Minibinder variants against a bacterial plasmid stabilization system protein

The target was a plasmid stabilization system protein from bacteria.

Target sequence: MREISFSSSFKRSFKKRIKGNVDLEAKFWQKVERFTADPFDQSLKTHKLSGKLDELWSFSVDYDARVLFYFTDEGNAVFVDIGSHDEVY

Starting binder: PPDVDFTGGIVKIELPGGYYVIVMDLDDPEDGIDDLIVYVFEYKGDDADLIAVEDVPASWSEDDVTRLALRIVRAYQ

Here is the predicted structure of the unmutated complex.
Amino acid sequence: MREISFSSSFKRSFKKRIKGNVDLEAKFWQKVERFTADPFDQSLKTHKLSGKLDELWSFSVDYDARVLFYFTDEGNAVFVDIGSHDEVY
Amino acid sequence: PPDVDFTGGIVKIELPGGYYVIVMDLDDPEDGIDDLIVYVFEYKGDDADLIAVEDVPASWSEDDVTRLALRIVRAYQ
């Protein structure tokens, strides 16, 4: 079973950028459900980042919001950031 | 319901009647004020609709959250 954890930076970004937007909150949890079943589900548009963000991956919450995360050695996931393209890259 | 092991302050609670709760701990140790967000969902086949979002004190137990969520579900029905 793949476990998901949130870093402190993720929690701060979620509070700042997502909390209070009910539509985005709903979409986030719907995507998390798909992520736990398959991180590479096509609806997530998951891809690996390059450059200074090497080792990080991104998946899409909606058109204008995405999550940055990495896999642990155990195959679990740590979410580290969430927001728009400009906010997270 | 899918079994997801949440770490980092997330709890999933199954409710009767095709509902479930996600509890998200957005604790910020810098300000010393703990936030819990309670999300109540209704299953819709393979998907789910969000029917309520509530901020609750971080001191609440799972039982406190469950009682709130059941009250919300009763009102929603």
């Amino acid at each position: 079973m793949r476990e998901i954890s949130f870093s402190s930076s993720f929690k701060r970004s979620f509070k700042k950028r997502i909390k209070g937007n009910v539509d985005l909150e709903a979409k986030f949890w719907q995507k998390v459900e798909r992520f736990t079943a398959d991180p590479f589900d096509q609806s997530l548009k998951t891809h690996k980042l390059s450059g200074k963000l090497d080792e990080l991956w991104s998946f899409s919450v909606d058109y204008d919001a995405r999550v940055l995360f990495y896999f642990t050695d155990e195959g679990n996931a740590v979410f580290v950031d969430i927001g728009s393209h400009d906010e997270v890259y | 319901p899918p079994d997801v092991d949440f770490t980092g302050g997330i709890v999933k609670i199954e409710l009767p009647g095709g509902y479930y709760v996600i509890v998200m701990d957005l604790d910020d140790p810098e300000d010393g004020i703990d936030d819990l967000i309670v999300y109540v969902f209704e299953y819709k086949g393979d998907d789910a609709d969000l029917i309520a979002v509530e901020d609750v004190p971080a001191s609440w137990s799972e039982d406190d959250v469950t009682r709130l969520a059941l009250r919300i579900v009763r009102a929603y029905q």

All structures and binding changes described here were predicted by computation, and none was checked by measurement.

The starting binder served as the parent for L26Y/I37R. Binder Leu26 lay against target Lys11, Phe14 and Lys15, and binder Ile37 against target Lys19. The pair was predicted to be tolerated, and the parent was kept. The new tyrosine touched target Phe14, Lys15 and Lys19, and the arginine formed a salt bridge with target Glu25. Binder Asp55 lost its bridge to target Lys19, so gains and losses may have cancelled.

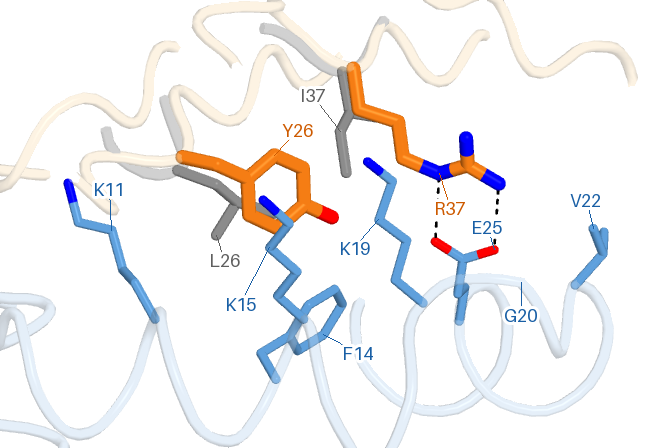
L26Y/I37R near target Lys11, Phe14, Lys15, Lys19 and Glu25, with old side chains gray, new ones orange and target residues blue. Each close-up shows one of several predicted models, with close polar atoms joined by dashes; the text counts only contacts that most of the models share.

L26Y/Y39N combined the same Leu26 swap with a change at binder Tyr39, which hydrogen-bonded to target Glu25 and rested on target Trp29. The result was a large predicted loss, and the complex could not be modelled reliably. Since L26Y had been tolerated in another pairing, removing the ring from position 39 was the likelier cause.

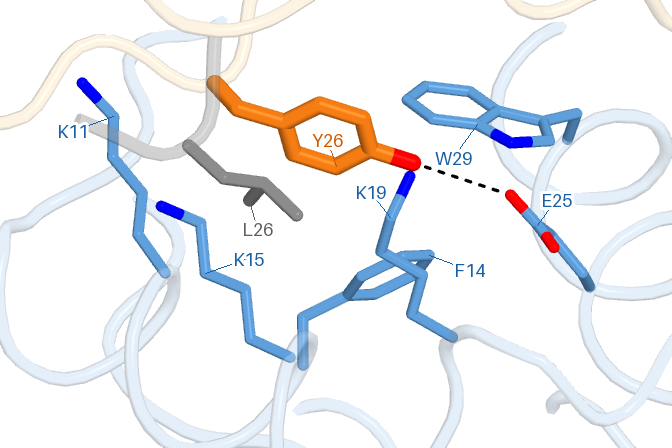
L26Y beside target Lys11, Phe14, Lys15 and Lys19.

D25H/D46A replaced two binder aspartates: Asp25 grazed target Lys11, and Asp46 had no lasting contact. The predicted effect was positive, and this variant became the parent. Neither new residue added a contact, but binder Asp27 gained a salt bridge to target Lys11, and binder Leu26 shifted from target Phe14 to Lys19. The benefit may have been indirect and could not be assigned to either swap.

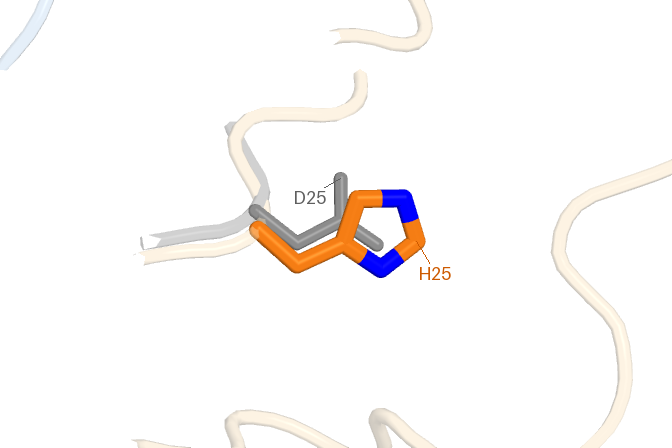
D25H, with no target residue near enough to be drawn.

In M24R/V53A, binder Met24 had nestled among target Phe6, Phe14 and Trp29, while binder Val53 only brushed target Glu25. The variant was predicted to be severely damaging. No dependable binding arrangement emerged, probably because a charged arginine is costly to bury in a nonpolar patch.

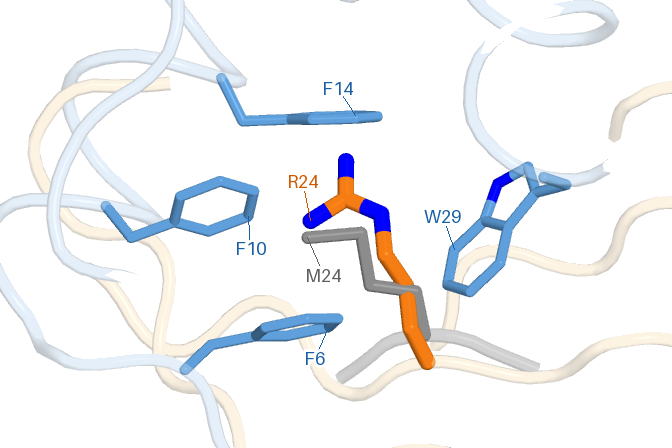
M24R laid onto the parent's pose, among target Phe6, Phe10, Phe14 and Trp29.

I10L/M24I changed binder Met24 together with Ile10, which also touched target Phe6 and Trp29. The modelled interaction became much weaker. The leucine no longer reached target Phe6, and the new isoleucine missed target Phe14. Both were still hydrophobic, which suggested that shape and reach mattered in this patch.

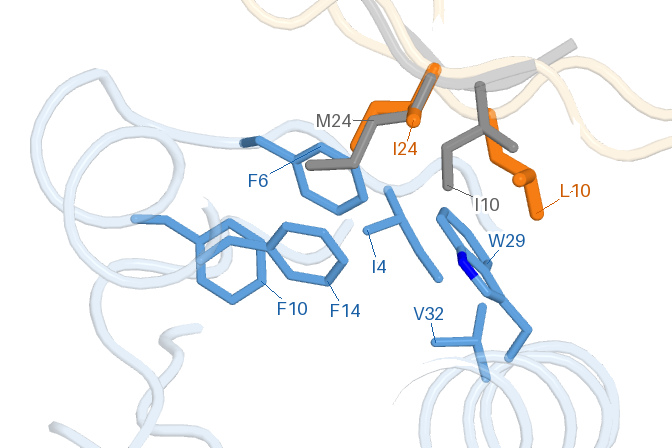
I10L/M24I facing target Phe6, Phe10, Phe14 and Trp29.

Y39F/F41Y removed the hydroxyl from binder Tyr39, the partner of target Glu25, and added one to binder Phe41, which sat on target Ala26 and Trp29. This was expected to hurt badly, and the binder could not be placed with confidence. A lost hydrogen bond, a polar group in a nonpolar contact, or both could have been responsible.

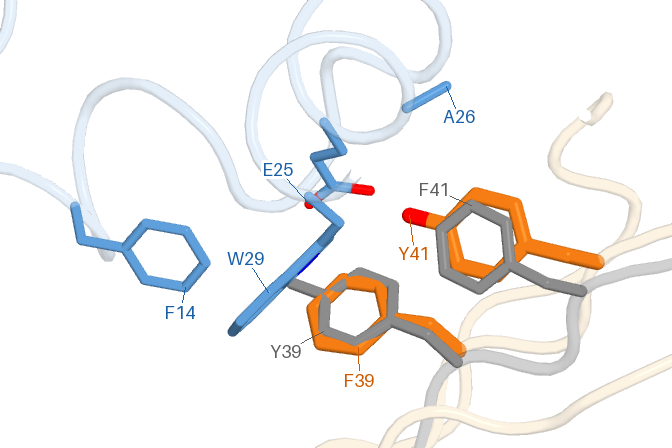
Y39F/F41Y near target Glu25, Ala26 and Trp29.

M24F/I33Q altered binder Met24, in the aromatic patch, and Ile33, which skimmed target Lys15. The predicted effect was neutral, so the parent stayed. Phenylalanine kept all three of methionine's aromatic partners, and glutamine hydrogen-bonded to target Lys15. The patch apparently had room for a ring.

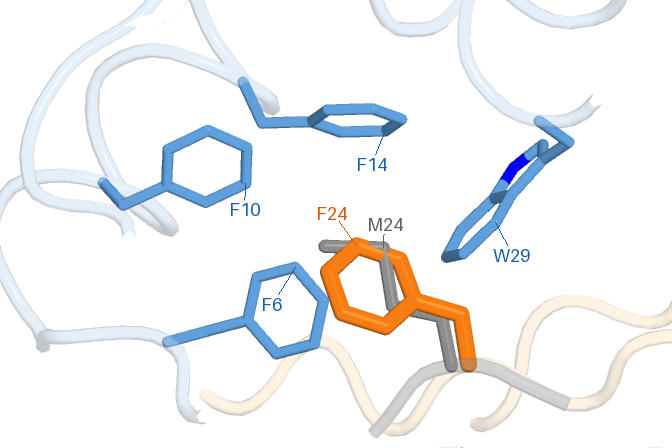
M24F among target Phe6, Phe10, Phe14 and Trp29.

I37D was a single swap on the binder's third strand, where isoleucine leaned on target Lys19. It brought a large predicted loss. The aspartate formed a salt bridge with that lysine, but binder Asp27 and Asp31 lost theirs to target Lys11 and Lys15. An ion pair was probably a poor substitute for covering the lysine's hydrocarbon stem, especially on an already acidic binder.

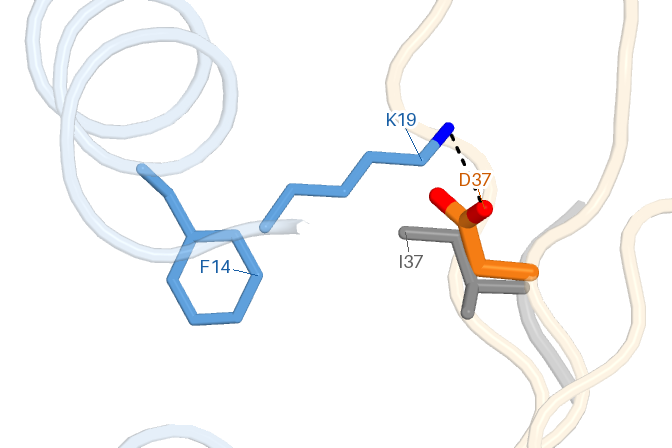
I37D beside target Phe14 and Lys19.

G8A/F41Y changed binder Gly8, a loop residue in faint contact with target Ile4, Ser5, Phe6 and Lys11, and binder Phe41, over target Ala26 and Trp29. The predicted effect was strongly negative. With no reliable complex, contacts could not explain it, although the recurrence of F41Y cast suspicion on the added hydroxyl.

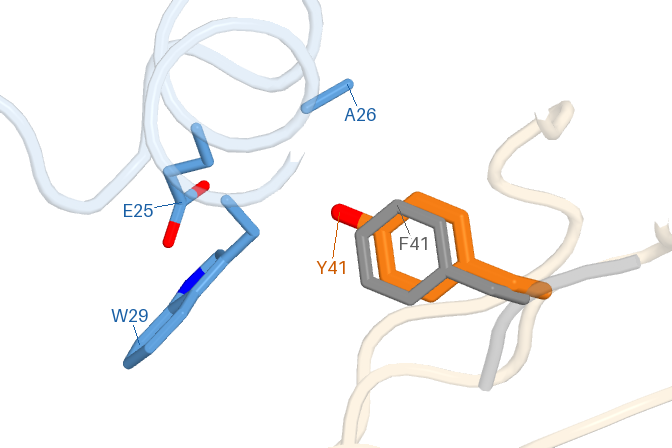
F41Y next to target Glu25, Ala26 and Trp29.

G8V/D27Y replaced the same glycine along with binder Asp27, which was salt-bridged to target Lys11. The variant was predicted to be damaging. Both new residues only grazed that lysine, and binder Leu26 lost touch with target Lys19. Removing an acid beside the target's basic helix may have contributed.

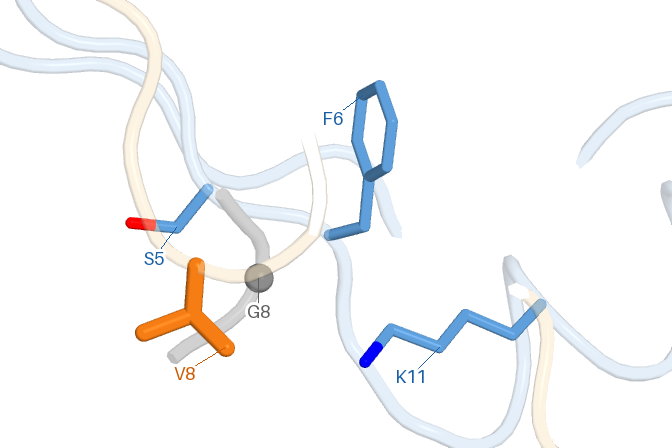
G8V near target Ser5, Phe6 and Lys11.

Y39N/V53N put asparagines in place of binder Tyr39, which engaged target Glu25 and Trp29, and binder Val53, at the fringe of that glutamate. The modelled interaction weakened sharply. The binder shifted, and its Asn39 still touched target Trp29 but lost Glu25. The short amide seemed unable to span both partners.

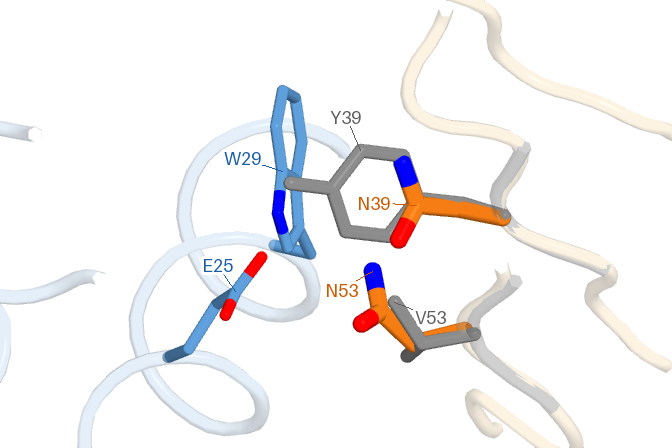
Y39N/V53N near target Glu25 and Trp29, with the parent laid onto the new pose.

Y39H/D55A changed that tyrosine again, together with binder Asp55, the salt-bridge partner of target Lys19. A large loss was predicted. Histidine touched and hydrogen-bonded to both target Glu25 and Trp29, while alanine made no steady contact. The missing bridge was an incomplete explanation, since L26Y/I37R had shed it without net cost, so the smaller, more polar ring may also have mattered.

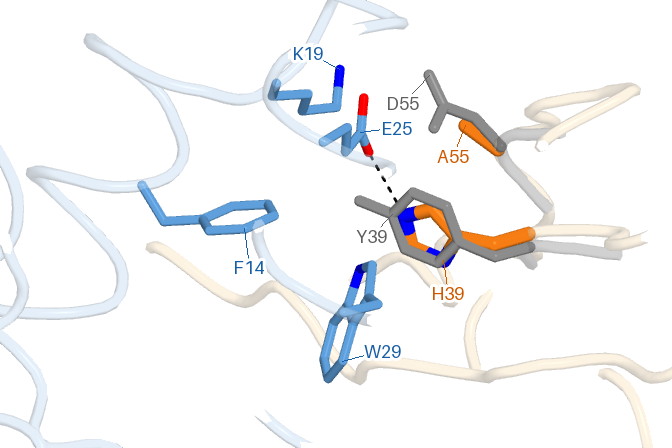
Y39H/D55A with target Lys19, Glu25 and Trp29.

L26Y/F41W enlarged binder Leu26, then against target Lys11, Lys15 and Lys19, and binder Phe41, against target Ala26 and Trp29. The pair was expected to hurt considerably. Tyrosine lost target Lys19, while tryptophan kept the old partners and added target Gln30. Given the earlier tolerance of L26Y, the bulkier ring at position 41 was the more plausible problem.

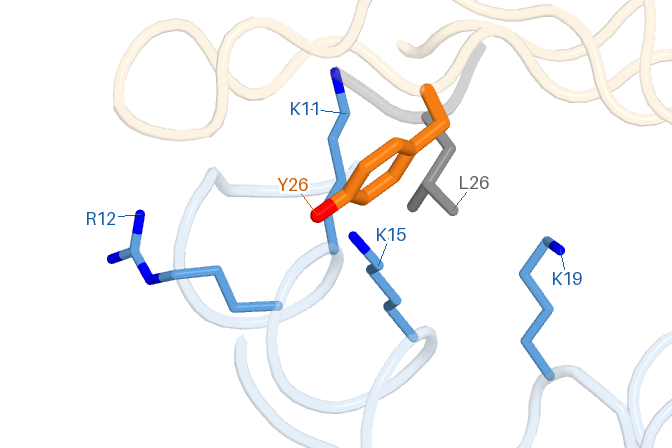
L26Y alongside target Lys11, Arg12, Lys15 and Lys19.

F41Y/D55T revisited binder Phe41, on target Ala26 and Trp29, and binder Asp55, paired with target Lys19. It was predicted to be highly damaging and gave no trustworthy complex. Every variant containing F41Y had behaved this way, pointing to the hydroxyl, though that swap was never tested alone.

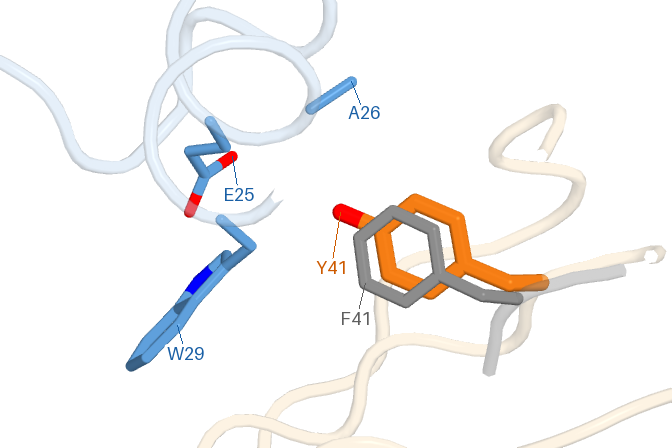
F41Y facing target Glu25, Ala26 and Trp29.

G8V/M24L changed the binder's lightly contacting Gly8 and its Met24 in the aromatic patch. The swaps were predicted to be tolerated but were not carried forward. Valine settled on target Ser5, and leucine retained target Phe6, Phe14 and Trp29, plausibly enough to stand in for methionine. Binder Asp27 traded its salt bridge to target Lys11 for a backbone hydrogen bond, so that bridge appeared replaceable.

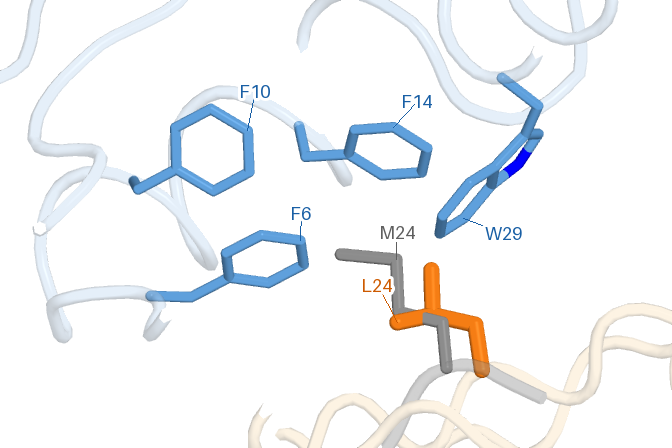
M24L among target Phe6, Phe10, Phe14 and Trp29.

F6S/D31T involved two binder loop residues: Phe6 had no steady contact, and Asp31 bridged to target Lys15. This variant was predicted to be advantageous and became the parent. Serine made no lasting contact either, and threonine only brushed target Arg12. However, binder Asp28 gained a bridge to that arginine, binder Asp27 a backbone hydrogen bond to target Lys11, and binder Leu26 returned from target Lys19 to Phe14. The loops may have settled more favorably, but neither swap was isolated.

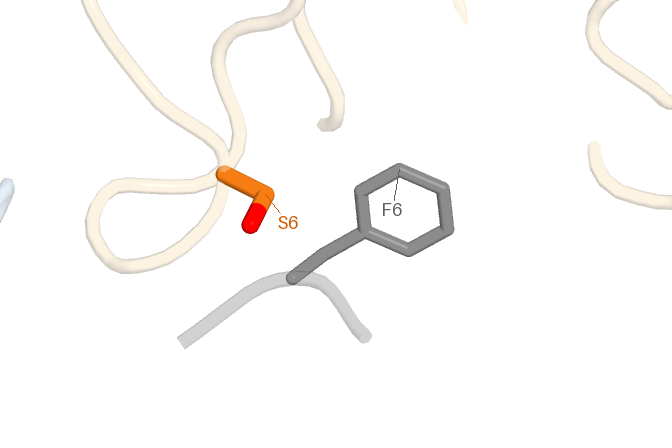
F6S with the parent laid onto the new pose and no target residue close enough to be drawn.

D5Y/I37T replaced binder Asp5, in marginal contact with target Glu3, and binder Ile37, on target Lys19. The modelled interaction was essentially unchanged, and the parent was retained. Tyrosine found no steady partner, while threonine hydrogen-bonded to the lysine, perhaps offsetting the lost packing.

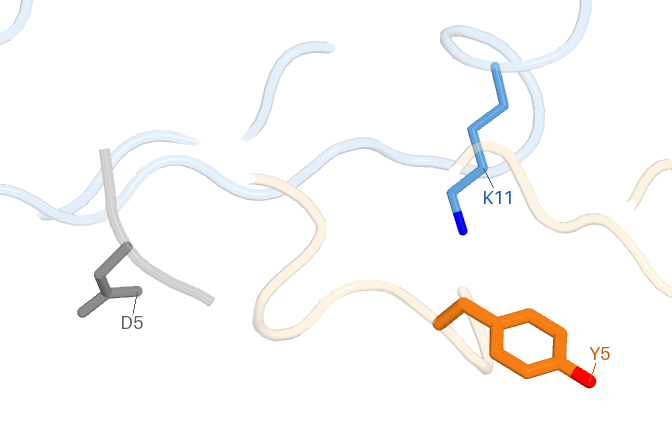
D5Y near target Lys11, with the parent laid onto the new pose.

I37D was then repeated in this parent, where binder Ile37 still rested on target Lys19. The predicted effect was strongly negative. Aspartate again bridged to the lysine, but the binder moved and lost contacts with target Lys11, Arg12 and Lys15. As variants with arginine or threonine here had been tolerated, negative charge seemed to be the problem more than polarity.

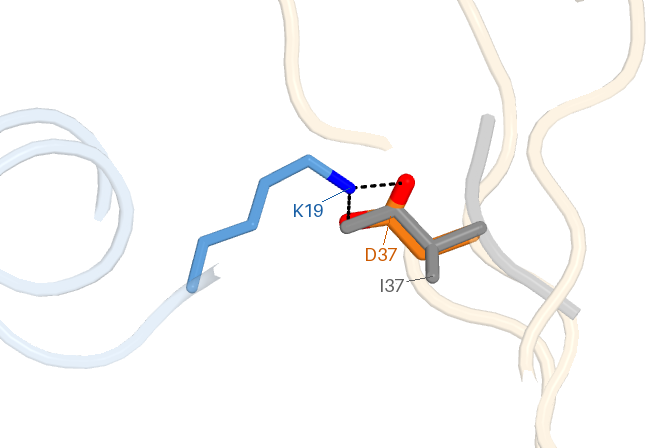
I37D next to target Lys19.

I10P changed binder Ile10, a loop residue lying on target Phe6 and Trp29. It gave a predicted gain and was carried forward. Proline kept both partners and added target Ile4. As the binder shifted, its Met24 reached target Phe10 and its Asp5 hydrogen-bonded to target Ser8, while some contacts with target Lys11, Arg12 and Phe14 were lost. Proline's rigid ring may have shaped the loop for a closer fit.

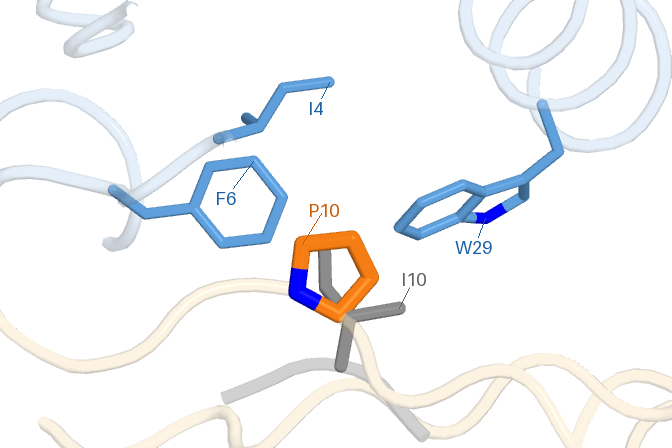
I10P against target Ile4, Phe6 and Trp29.

The best design overall carried F6S/I10P/D25H/D31T/D46A. It showed a large predicted gain over the starting binder, with a confidently modelled interface.

Final binder: PPDVDSTGGPVKIELPGGYYVIVMHLDDPETGIDDLIVYVFEYKGADADLIAVEDVPASWSEDDVTRLALRIVRAYQ

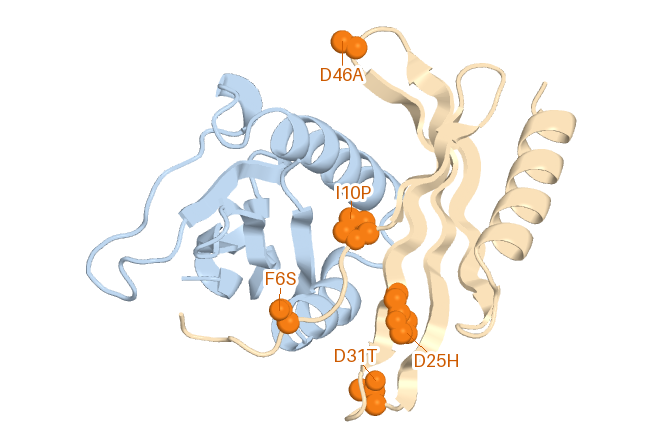
The final complex, with the target pale blue, the binder pale orange and side chains that differ from the start as orange spheres.

Overall, the predictions favored a binder that covered target Phe6, Phe10, Phe14 and Trp29 with well-fitted nonpolar side chains. On the binder, that meant proline at position 10, the unvaried Ile22, and methionine at 24, where leucine or phenylalanine also appeared acceptable. They favored keeping binder Tyr39, which spanned target Glu25 and Trp29, and binder Phe41, over target Ala26 and Trp29, although the evidence for both came from paired swaps.

Along the target's basic stretch from Lys11 to Lys19, the favored design laid binder Leu26 and Ile37 against the lysines, with binder Asp27 and Asp55 supplying salt bridges. Paired swaps at the margins, F6S/D31T and D25H/D46A, were also expected to help. The predictions argued most directly against aspartate at binder position 37, despite its salt bridge. With less certainty about the individual swaps, they also argued against arginine at 24, the I10L/M24I pair, replacing Tyr39, and adding a hydroxyl or a larger ring at 41.